# Fitting a nanobody to a Fusobacterium thioesterase

A glycine lies in one strand of the binding site, its backbone open to an approaching loop. It belongs to the target, a thioesterase family protein from Fusobacterium, and the binder is a nanobody. All structures and binding effects here are computed, not measured.

Target sequence: MKDGLKEGMKLTHTKIVGSEETAAKIASGTLEVYGTPYLVAFMEKTSLDIVAPFLDENESTVGIAMNMKHLRANKVGDEISCESTLVKIEGRKLTFEVKAMYKDIVIGEGVHERFVIDVNKFLSKLN

Starting nanobody: QVQLVESGGGLVQPGGSLRLSCAASRSLSDFWLVGWYRQAPGKERESVASHLDSDKTFYADSVKGRFTISRDNAKNTVYLQMNSLKPEDTAVYYCTTAPKGTTDLSWGQGTQVTVSS

Numbering is sequential along each chain, with no antibody scheme. Changes are always in the nanobody, and each variant is compared with the template, the best design so far.

## CDR2 and CDR3

What does p.Leu52Phe/p.Ser54Asp/p.Lys100Tyr do?

Result: It is predicted to impair binding, and no reliable pose emerges. Tyrosine cannot reproduce the salt bridge from CDR3's Lys100 to target Glu44, a possible cause, though the two CDR2 changes may also matter.

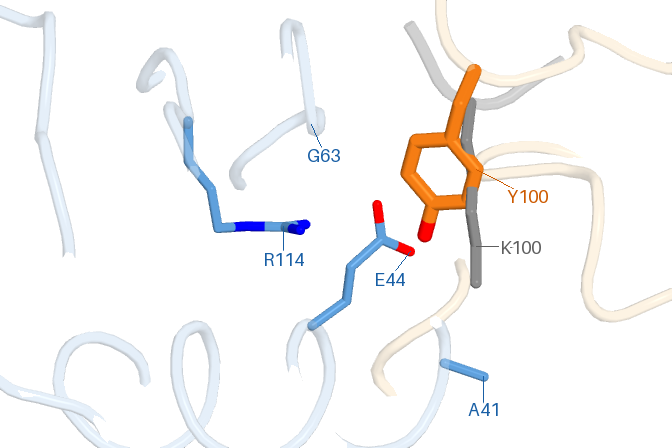
p.Lys100Tyr, laid onto the earlier pose near Glu44 and Arg114, with the old side chain gray, the new one orange and target residues blue. Each close-up shows one of several predicted models, with close polar atoms joined by dashes; the description keeps to bonds found in a majority of the models.

How does p.Leu52Phe/p.Phe58Ile, within CDR2, fare?

Result: A weaker binder is expected, again with an uncertain pose. In the template, Leu52 grazes target Ser60 and Val119, while Phe58 rests against target Asn58 and Val119. Both variants so far contain Phe52, so its ring may be too bulky here.

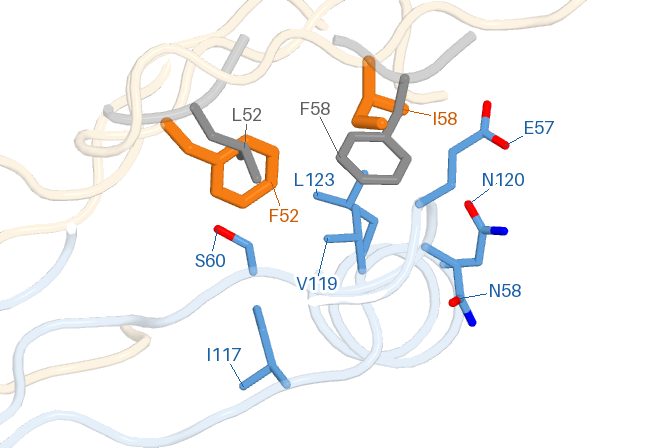
p.Phe58Ile/p.Leu52Phe near target Asn58, Ser60 and Val119.

What follows from p.Pro99Ala/p.Gly101Phe/p.Leu105Phe in CDR3?

Result: This is predicted to improve binding greatly and becomes the template. Phe101 keeps the glycine's backbone hydrogen bond to target Gly63 and adds packing against Val40, Glu44 and the strand from Gly63 to Met66. Burying a ring between helix and strand plausibly drives the gain, though that change is not isolated. Phe105 meets target Leu126 as leucine did, and position 99 has no lasting contact.

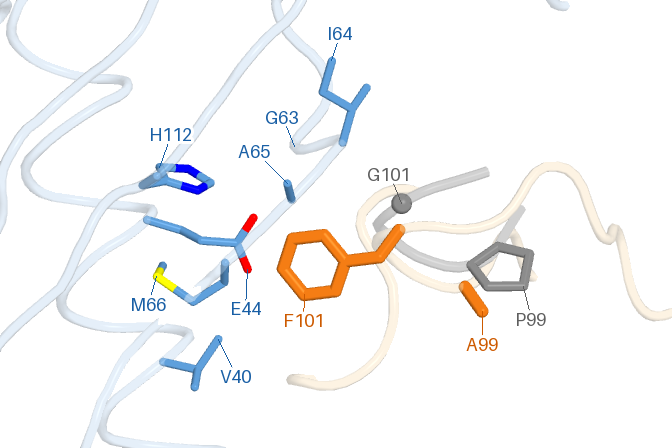
p.Gly101Phe/p.Pro99Ala with target Val40, Glu44 and Gly63 to Met66.

What about p.Ser54Asp/p.Asp55Gly/p.Lys100Arg?

Result: The variant is expected to be a stronger binder, and all three changes carry forward. Arg100 preserves the salt bridge to target Glu44 and also lies against Ala41. Asp54 hydrogen-bonds to target Ser60, where serine leaned on Leu48, and Gly55 gives up a faint touch on Lys45. Either new contact could contribute.

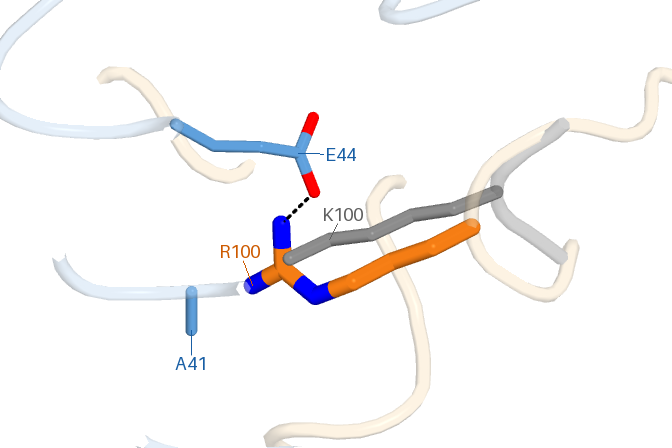
p.Lys100Arg beside target Ala41 and Glu44.

## CDR1 and CDR3

What is the effect of p.Ser29Ile/p.Asp104Glu?

Result: The pair is predicted to improve binding and joins the template. CDR1's Ser29 only brushed target Tyr38, whereas Ile29 nestles against Tyr38 and Ala41. Position 104 makes no persistent contact either way, so covering this helix with a hydrophobic side chain is the likelier explanation.

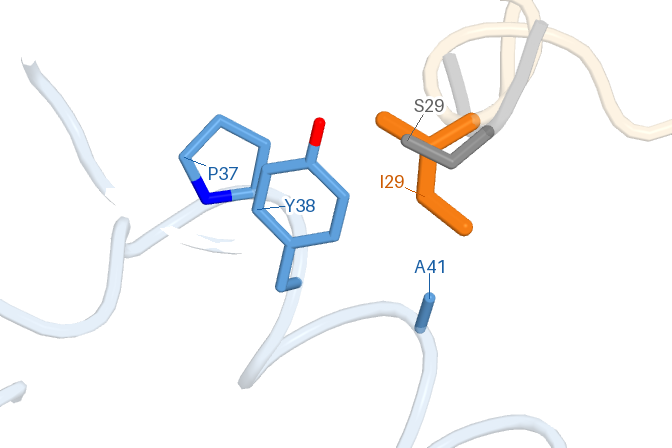
p.Ser29Ile with target Pro37, Tyr38 and Ala41.

What happens with p.Ala98Val/p.Thr102Ser in CDR3?

Result: A stronger binder is expected, and both changes are kept. Their own contacts explain little: Val98 stays off the target and Ser102 just grazes Val62. Elsewhere, nanobody Leu33 and Trp107 gain packing on target Phe122 and Leu126, respectively, which may reflect a subtle resettling of the loop.

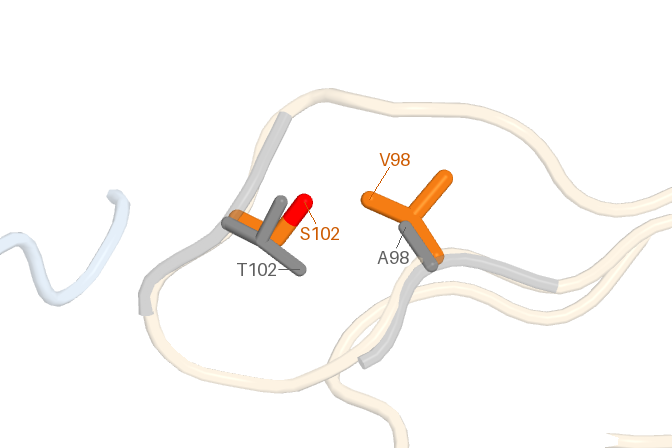
p.Thr102Ser/p.Ala98Val, with no target residue near enough to draw.

## The helix around target Phe122

How does p.Ser50Arg/p.Asp53Tyr/p.Asp54Gln in CDR2 compare?

Result: It is predicted to impair binding severely. Arg50 adds a hydrogen bond to target Asn120. Tyr53 replaces an acid close to the like charge of target Glu44 and meets Ala41, Lys45 and Leu48, while Gln54 loses the bond to Ser60. Established contacts also go: nanobody Trp32 leaves Ile117, Leu33 shifts from Phe122 to Leu123, and Tyr37 loses its bond to the Leu123 backbone. The larger side chains may unseat the nanobody.

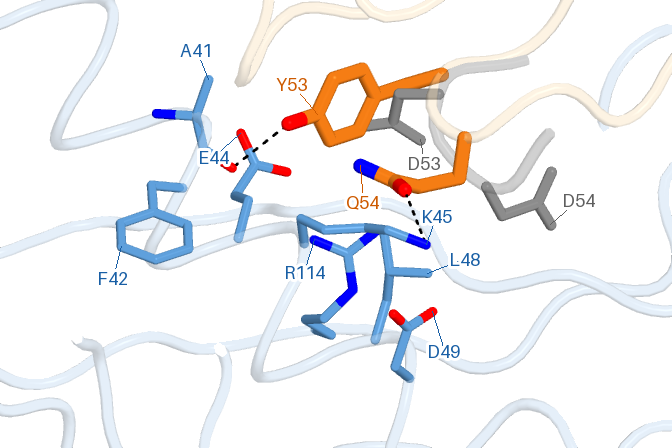
p.Asp54Gln/p.Asp53Tyr near target Ala41, Glu44, Lys45 and Leu48.

What if p.Gly55Asp/p.Glu104Asp/p.Phe105Leu restores three starting residues?

Result: Expect a much weaker binder. Phe105, which by now rests on target Phe122, gives way to a leucine on Leu126, and nanobody Tyr37 and Trp107 lose their packing against Leu126. Positions 55 and 104 have no stable contacts, so the missing aromatic pairing is the leading suspect.

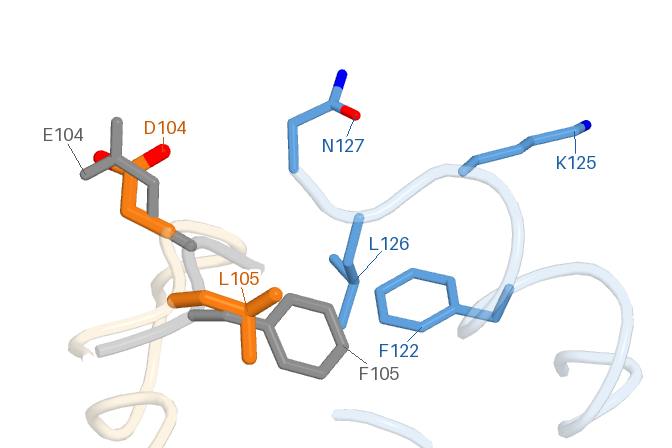
p.Phe105Leu/p.Glu104Asp beside target Phe122 and Leu126.

## The strand around target Gly63 and its surroundings

What does p.Trp32Leu/p.Phe58Met/p.Phe101His, spanning all three CDRs, do?

Result: The trio is predicted to impair binding sharply, and the modelled pose changes. Trp32 had covered target Val62, Ile117 and Phe122. Now Leu32 lies on Gly4 and Phe54, Met58 on Pro53, and His101 faintly on Lys6. Replacing three large hydrophobic rings together may leave too little to hold the original site.

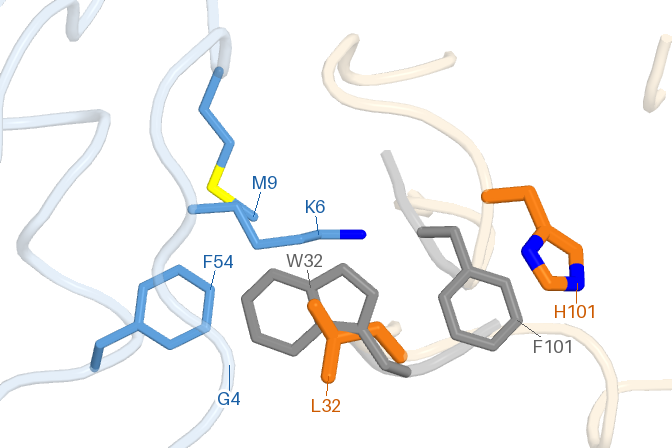
p.Phe101His/p.Trp32Leu near target Gly4, Lys6 and Phe54, with the old binder laid onto the new pose.

How about p.Ser27Thr/p.Asp54Gly?

Result: Predicted binding is essentially unchanged, so the template stays. CDR1's Thr27 still meets target Ile26 but lacks serine's hydrogen bond to Tyr38. Gly54 drops the bond to Ser60 and only skims Lys45 and Leu48. Neither bond appears essential, although added packing of nanobody Arg100 on Glu44 may compensate.

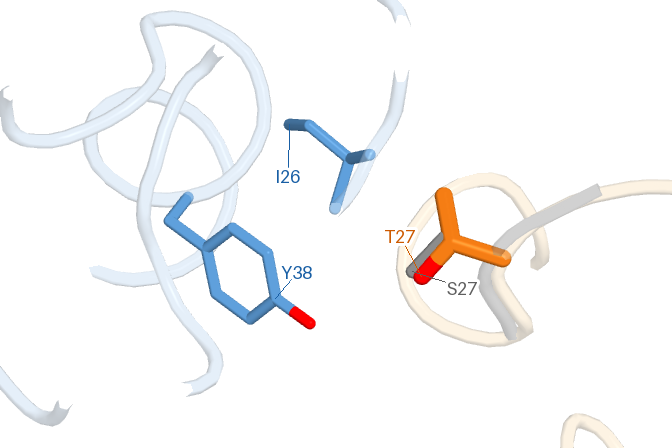
p.Ser27Thr beside target Ile26 and Tyr38.

What comes of p.Phe58Tyr/p.Phe101Val?

Result: A far weaker binder is expected. Tyr58 keeps target Val119 and adds Leu123. Val101 hydrogen-bonds to the Gly63 backbone and touches Ile64 and Ala65, but no longer reaches Val40, Glu44 or Met66. Nanobody Arg100 also leaves Ala41. Valine is hydrophobic but probably too short to span this space.

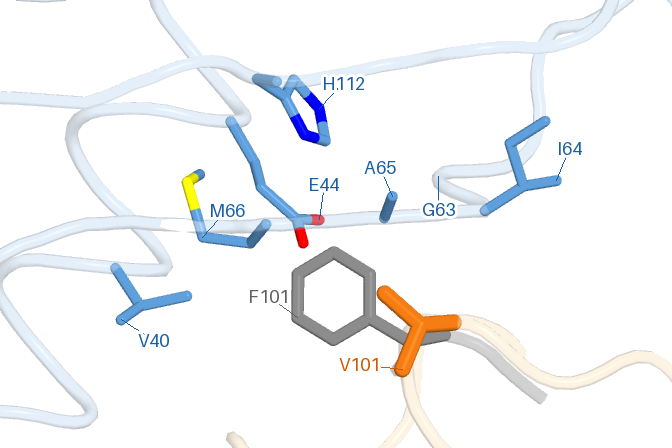
p.Phe101Val among target Val40, Glu44 and Gly63 to Met66.

What is the outcome of p.Asp54Met/p.Phe101Gly?

Result: This is predicted to impair binding heavily. Met54 spreads over target Leu48, Ala52, Leu55 and Ser60, while Gly101 offers only the backbone bond to Gly63, and Arg100 again loses target Ala41. Extra CDR2 packing apparently cannot make up for the absent ring.

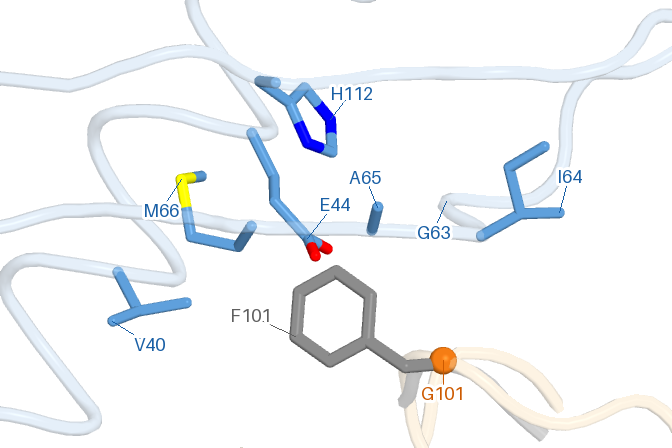
p.Phe101Gly with target Val40, Glu44 and Gly63 to Met66.

## The CDR loops along the helices

Where does p.Asp30Ile/p.Asp53Gly/p.Lys56Arg lead?

Result: Binding is expected to stay about the same, and the template remains. Ile30 gives up a marginal contact with target Pro37. Arg56 bonds to the backbone of target Glu57 and Glu59, where lysine used Asp56 and Glu59. Gly53 removes the acid near Glu44, but any relief may be offset as nanobody Trp32 leaves Ile117 and Asp54 leaves Leu48.

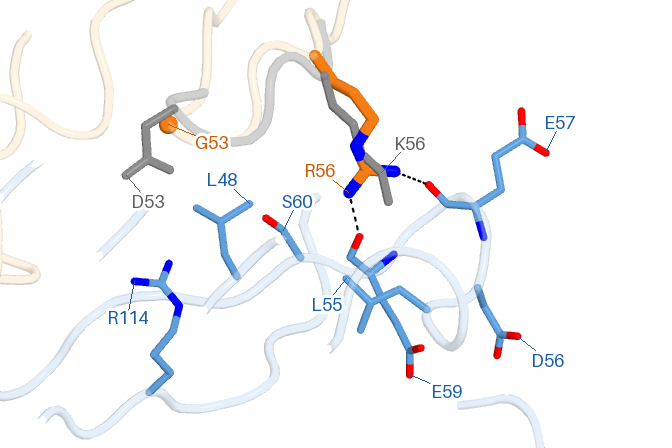
p.Lys56Arg/p.Asp53Gly near target Leu48, Asp56, Glu57 and Glu59.

What does p.Leu52Pro/p.Asp53Tyr/p.Thr103Ala bring?

Result: A much weaker binder is expected, with no dependable pose. In the template, Leu52 sits against target Val119 and Thr103 against Phe122. Proline could distort CDR2, alanine offers less surface, and Tyr53 has appeared in a weaker variant before. Their effects cannot be separated.

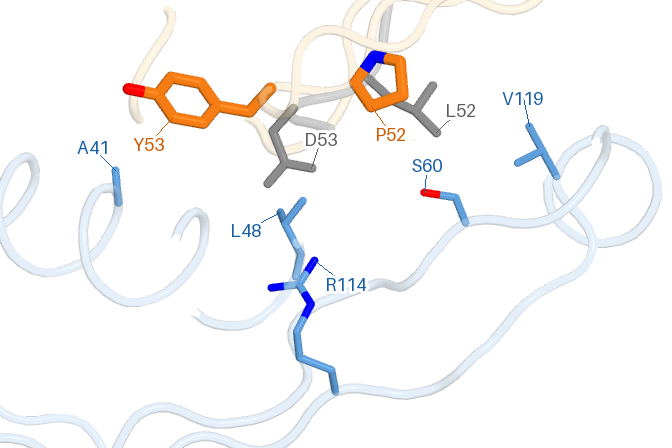
p.Asp53Tyr/p.Leu52Pro near target Leu48, Arg114 and Val119.

How does p.Ser27Leu/p.Arg100Lys/p.Phe101His perform?

Result: It is predicted to impair binding greatly. Leu27 keeps target Ile26 without bonding to Tyr38. Lys100 retains the Glu44 salt bridge, but both it and nanobody Ile29 lose Ala41. His101 lies along target Gly63 to Ala65 yet misses Val40, Glu44 and Met66, suggesting that a smaller, polar ring fills this space poorly.

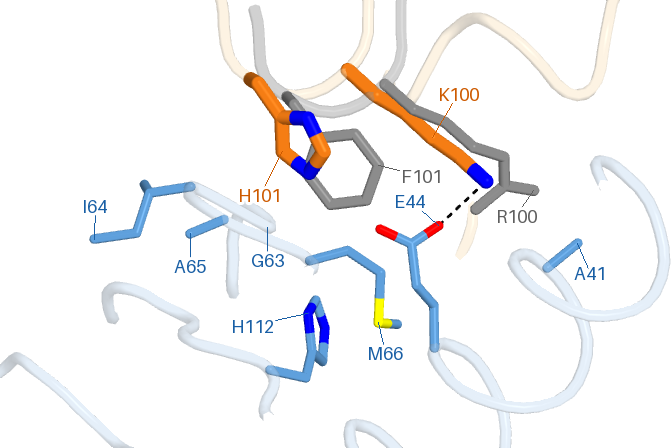
p.Phe101His/p.Arg100Lys with target Ala41, Glu44 and Gly63 to Met66.

What results from p.Asp30Thr/p.Phe58Ser?

Result: The variant is expected to be a weaker binder. Position 30 grazes target Pro37 with either side chain. Ser58 merely brushes Val119, Asn120 and Leu123, so losing phenylalanine's hydrophobic cover over Val119 is the likelier cause.

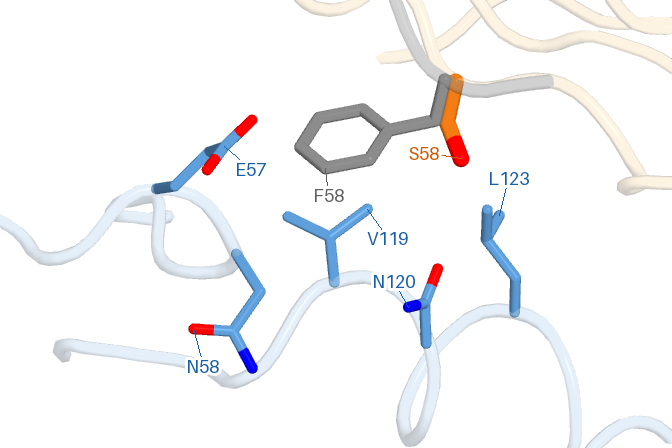
p.Phe58Ser near target Val119, Asn120 and Leu123.

## The whole interface

The best design is the template completed by p.Ala98Val/p.Thr102Ser. It is predicted to bind far more strongly than the starting nanobody, with a well-defined modelled interface.

Final nanobody: QVQLVESGGGLVQPGGSLRLSCAASRSLIDFWLVGWYRQAPGKERESVASHLDDGKTFYADSVKGRFTISRDNAKNTVYLQMNSLKPEDTAVYYCTTVARFSTEFSWGQGTQVTVSS

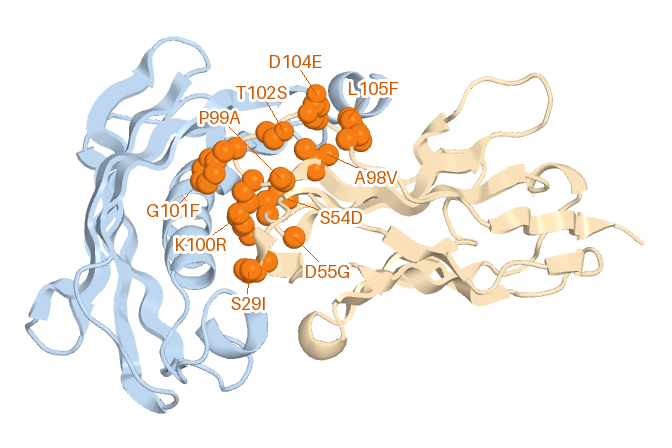
The final complex, with the target pale blue, the nanobody pale orange and side chains that differ from the start as orange spheres.

The predictions favor phenylalanine at nanobody position 101, bridging target Val40 and Glu44 to the Gly63 strand. Every variant replacing it is expected to bind much more weakly, although each carries other changes. Beside it, they favor a positive residue at 100 facing Glu44, with arginine also reaching Ala41, and a hydrophobic residue at 29 against Tyr38.

On the target's helix from Val119 to Leu123, they favor large nonpolar partners: Trp32 and Phe105 against Phe122, and Leu52 and Phe58 against Val119. Framework Tyr37 and Trp107 cover nearby Leu126. Nanobody positions 27, 30, 54 and 56 appear more tolerant.

The predictions argue against small or polar replacements at 101, shrinking the aromatics at 32, 58 and 105, phenylalanine or proline at 52, and bulky additions at 50 and 53, though all were tested only in combination.